Substitutions in a minibinder against a YdgH/BhsA/McbA-like protein

Our target is a bacterial YdgH/BhsA/McbA-like domain-containing protein.

Here is its sequence: MKNVKYIAAVLALSAISFGSMAATEVQSSSSPKVGVVSVTGADTLESLSTELSKKADKAGASSFRIISASGKNQLSGVAEIYN

And here is the starting minibinder: SNHHEAEAAANAINQLVAIRKAIRIILRDFKNGKESPAVKIFKAAGVPTYDEVADLLKEVFVDIVDKEPNIPSDDIKKSAIKSVDTIIEKVRNQ

Every structure and every verdict on binding here comes from prediction, not measurement.

We begin with I25V/I41M, a candidate that should bind the target about as avidly as its parent, the starting design. In binder helix 1, shortening I25 to valine gives up contact with target I16. In helix 2, methionine keeps I41's contacts with target A8 and L11 but not A12. This hydrophobic packing seems to have some slack, and we keep the parent.

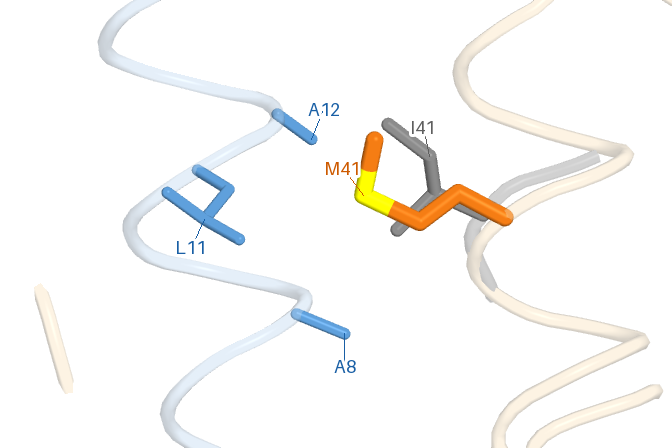
I41M beside target A8, L11 and A12, with the old binder laid onto the new pose, the old side chain gray, the new one orange and target residues blue. The close-ups each come from a single predicted structure, whose polar contacts are dashed; a bond that most other predictions lack is treated as absent in the text.

G46F/K90R appears to have no effect on binding. Binder position 46, in a loop, only grazes target K5 as either glycine or phenylalanine, and position 90, in helix 4, makes no lasting contact. Binder D63 loses its salt bridge to target K2 at no apparent net cost. Neither substitution is kept.

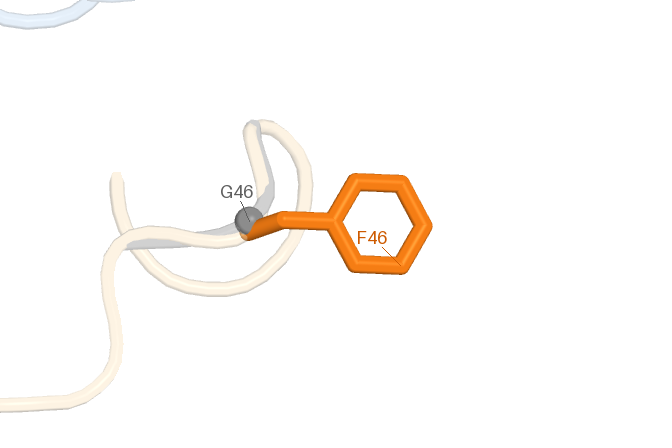
G46F, with the old binder laid onto the new pose and no target residue close enough to draw.

If I71V were made, binding would probably be untouched. Neither isoleucine nor valine at this binder loop position engages the target, so losing a methyl group changes little. The parent stays.

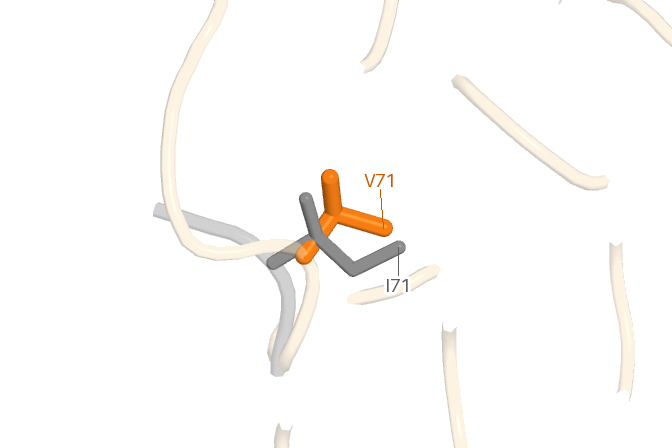
I71V, with the old binder laid onto the new pose and no target residue nearby.

The candidate with V60Y should bind less avidly than the parent. V60, in binder helix 3, nestles against target Y6, V10 and L13. With tyrosine, the complex cannot be modelled reliably, so we have no new contacts to inspect. Perhaps the ring is too bulky for that face of the target helix. We keep valine.

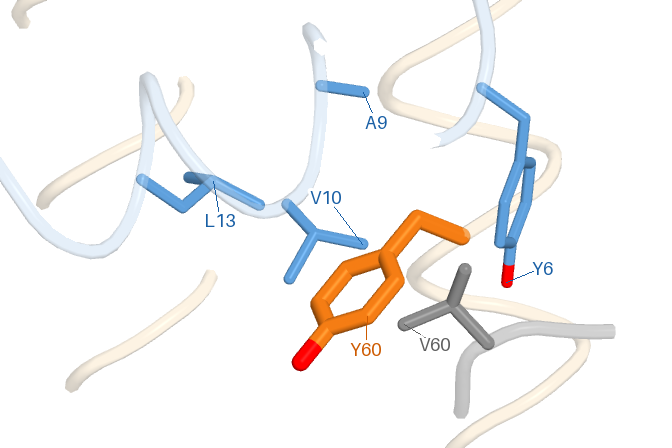
V60Y with target Y6, A9, V10 and L13.

I19R/R20I appears to improve predicted binding greatly. These neighbours in binder helix 1 simply trade side chains. Before, I19 lay against target L13 and R20 had no stable partner. Now R19 only brushes L13, while I20 packs against target L45 and E46. Binder I13 also gains contact with target I66, and binder N14 and V17 pick up target Q27 and E25, respectively. Covering L45 with a hydrophobic side chain is a plausible reason for the gain, though we cannot credit either substitution alone. This candidate becomes the parent.

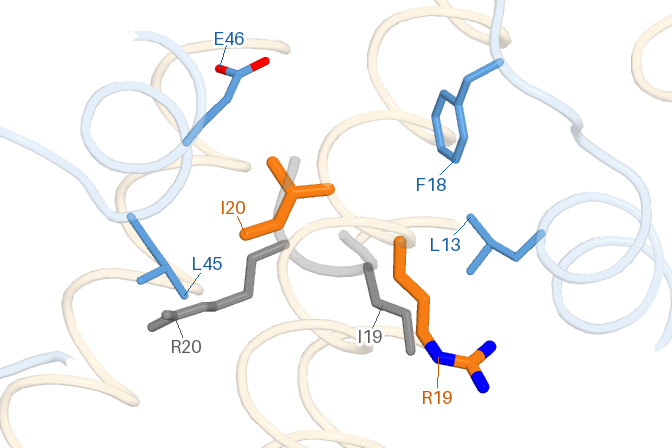
I19R/R20I with target L13, F18, L45 and E46.

With N11D, binding would probably stay as it is in this new parent. N11, in binder helix 1, hydrogen-bonds to target R65, and aspartate turns that into a salt bridge. You might expect a gain, but charged groups pay to shed water, which may cancel the attraction. Asparagine stays.

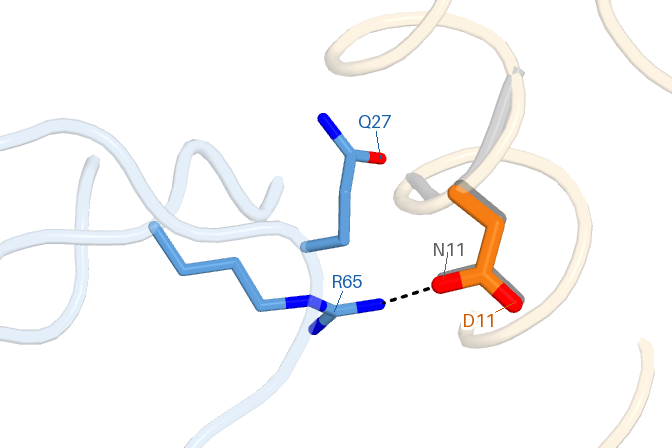
N11D with target Q27 and R65.

The F42L/D63P candidate should bind about as well as the parent. In binder helix 2, leucine retains the phenylalanine's contacts with target A9 and A12 and adds A8, so an aromatic ring seems optional. In helix 3, proline gives up the aspartate's hydrogen bond to target Y6, while the backbone of binder G46 gains one to target K5. Neither substitution goes forward.

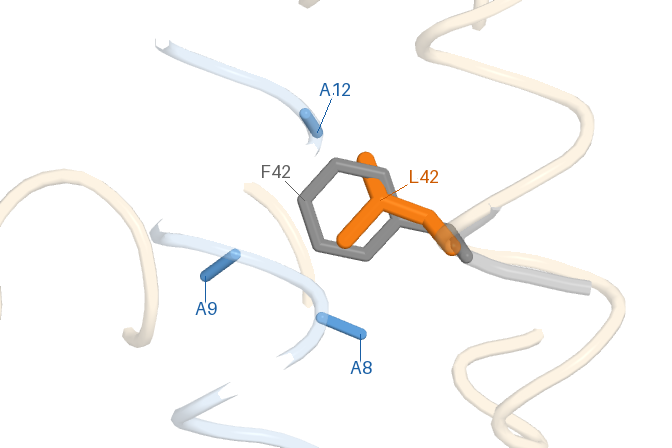
F42L with target A8, A9 and A12.

V60A appears to leave binding unchanged. In binder helix 3, alanine still reaches target Y6 and A9 but lets go of V10 and L13, and binder I25 and I26 lose some packing too. Recall the tyrosine: this position seems to tolerate shrinking better than growing. The parent keeps its valine.

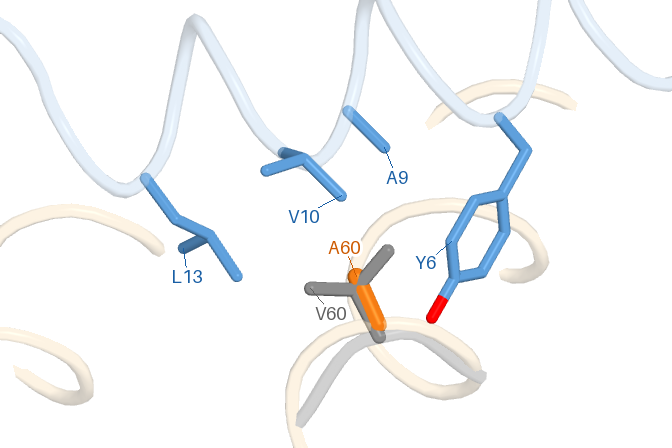
V60A with target Y6, A9, V10 and L13.

If we made L57F, binding would probably be unaffected. L57, in binder helix 3, touches target L13, and phenylalanine extends that to A9 and A12. Meanwhile binder A22 and I25 come away from target I16, so the packing may just be redistributed. We stay with leucine.

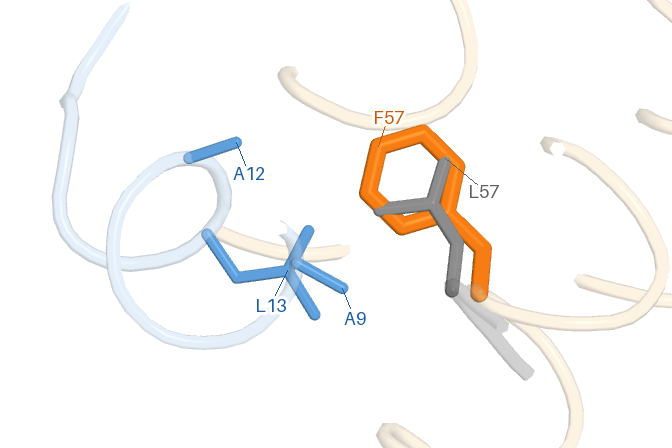
L57F with target A9, A12 and L13.

The binder with I13R should bind far less avidly than the parent. I13, in binder helix 1, rests on I66 in a target strand, and with arginine no dependable arrangement of the complex emerges. The likely reason is that a long, charged side chain is a poor partner for this hydrophobic spot. Isoleucine stays.

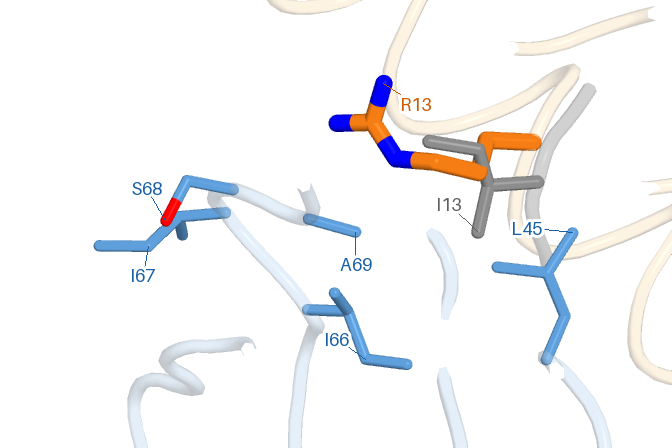
I13R with target L45, I66, I67, S68 and A69.

E59Q appears to make no difference to binding. Glutamate and glutamine both lie against target Y6 from binder helix 3, which suggests that this contact needs no charge. Binder K82 and S83 lose their contacts with target T44 and E46 without evident penalty. The parent is unchanged.

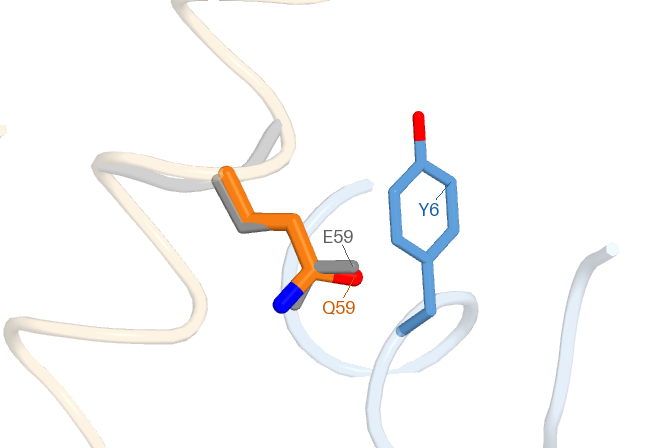
E59Q with target Y6.

If I64W were made, binding would probably be improved. Yet neither side chain at this position in binder helix 3 makes a persistent target contact. The changes lie elsewhere: binder I13 gains target A69, binder L16 gains target L45, and binder K21 gains target E46, while some contacts with target Q27, E25 and A12 disappear. Tryptophan may shift how helix 1 sits, but no direct contact explains the result. We carry I64W forward in the new parent.

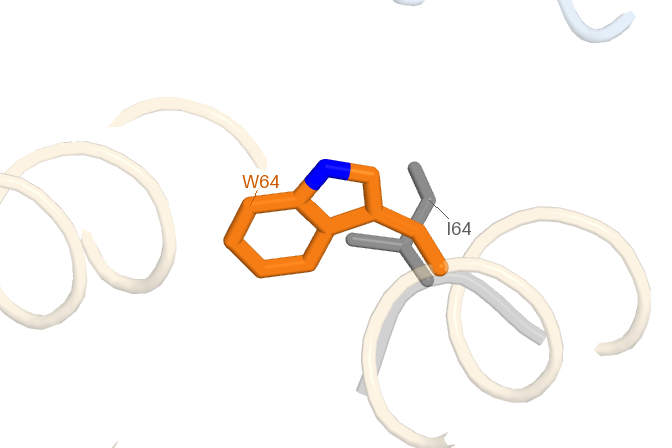
I64W, with no target residue close enough to draw.

The N11P/V60M candidate should bind less avidly than that parent. Proline at binder position 11 loses the hydrogen bond to target R65 and only skims Q27. Methionine keeps the valine's contacts with target Y6, A9 and V10, although binder E52 loses its salt bridge to target K5. Proline could distort helix 1, or methionine could crowd its site, and we cannot tell these apart. Both are dropped.

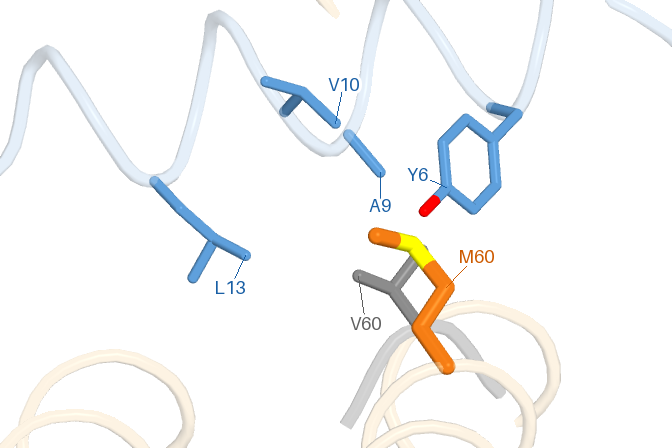
V60M with target Y6, A9, V10 and L13.

N14Q appears to impair predicted binding. N14, in binder helix 1, packs against target I66 and hydrogen-bonds to its backbone. Glutamine keeps that bond but leans on target Q27 and R65 instead. Since the amide is the same, the extra methylene presumably spoils a close fit against the strand. We keep asparagine.

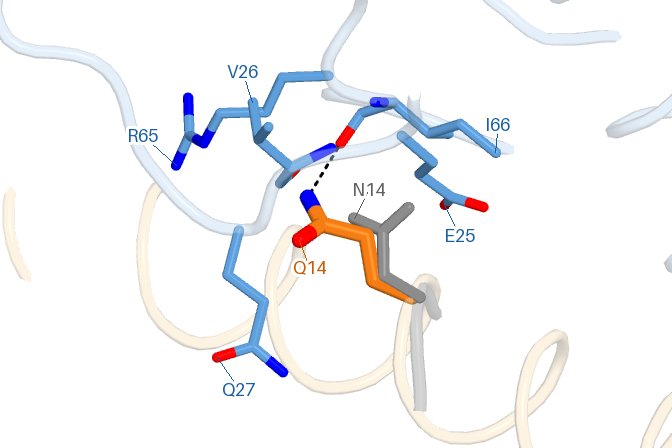
N14Q with target E25, V26, Q27, R65 and I66.

If N11D were made in the parent that carries W64, binding would probably again be untouched. The binder's hydrogen bond to target R65 becomes a salt bridge as before, but the aspartate now also sits near target E25, whose negative charge may offset the benefit. The parent stands.

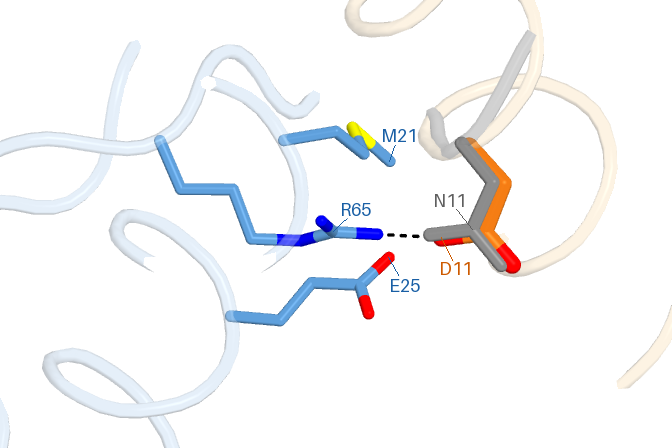
N11D with target M21, E25 and R65.

The binder with N14G/E59S is expected to bind more weakly than the parent. In helix 1, glycine loses both the packing and the hydrogen bond with target I66, making a backbone hydrogen bond to target Q27 instead. In helix 3, serine scarcely reaches target Y6, where glutamate had rested. N14Q makes position 14 a suspect, and glycine also tends to destabilize helices, but either substitution could contribute. Neither is kept.

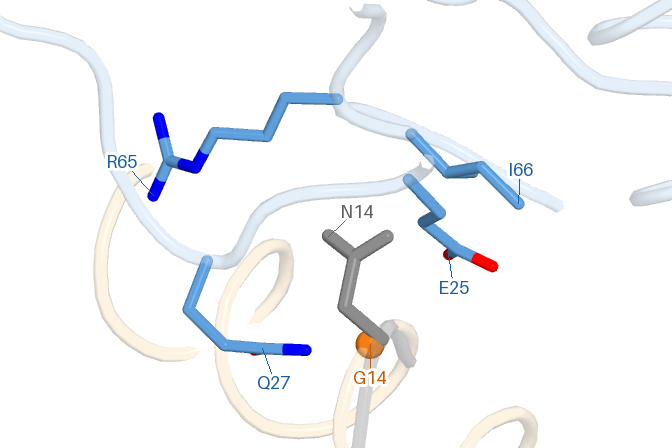
N14G with target E25, Q27, R65 and I66.

N11R/D63E appears to weaken predicted binding. Arginine at binder position 11 forfeits the hydrogen bond to target R65, and binder V17 loses touch with target L45. At binder position 63, glutamate preserves the hydrogen bond to target Y6 but not the packing. Repulsion between the arginines is plausible, though neither substitution is tested alone. We keep the parent.

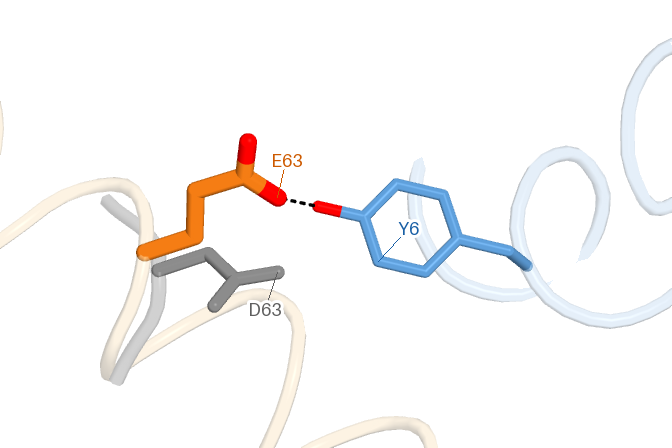
D63E with target Y6.

So the best design overall carries I19R/R20I/I64W. It is predicted to bind far better than the starting design, and its interface is modelled with confidence.

Here is its sequence: SNHHEAEAAANAINQLVARIKAIRIILRDFKNGKESPAVKIFKAAGVPTYDEVADLLKEVFVDWVDKEPNIPSDDIKKSAIKSVDTIIEKVRNQ

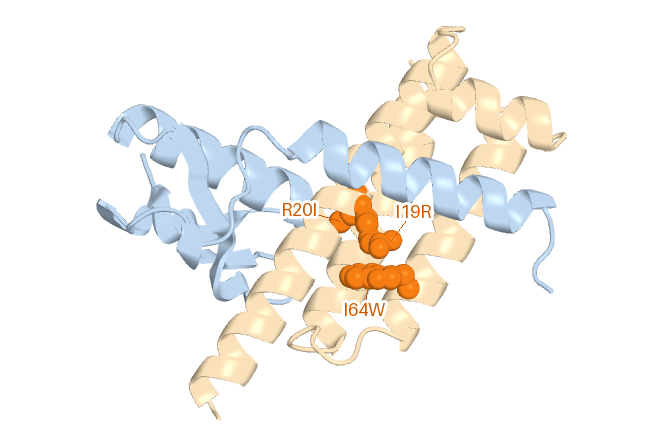
The whole final complex, with the target pale blue, the binder pale orange and the side chains of I19R/R20I/I64W as orange spheres.

What, then, does this target want? The predictions favor a hydrophobic face on binder helix 1, with I13 against target I66, S68 and A69, and binder L16, V17 and I20 gathered on target L45. Polar contacts border that face: binder N14 reaches the backbone of target I66, asparagine or aspartate at binder position 11 pairs with target R65, and binder K21 and R24 meet target E46. The predictions also favor tryptophan at binder position 64, apparently indirectly.

Binder helices 2 and 3 cover the target's N-terminal helix and seem more forgiving, accepting leucine or phenylalanine at positions 42 and 57, and valine or alanine at 60. The substitutions to avoid, by these predictions, are arginine at binder position 13 above all, then glutamine at 14 and tyrosine at 60. Proline or arginine at 11 and glycine at 14 look unfavorable too, though we have seen them only alongside other substitutions.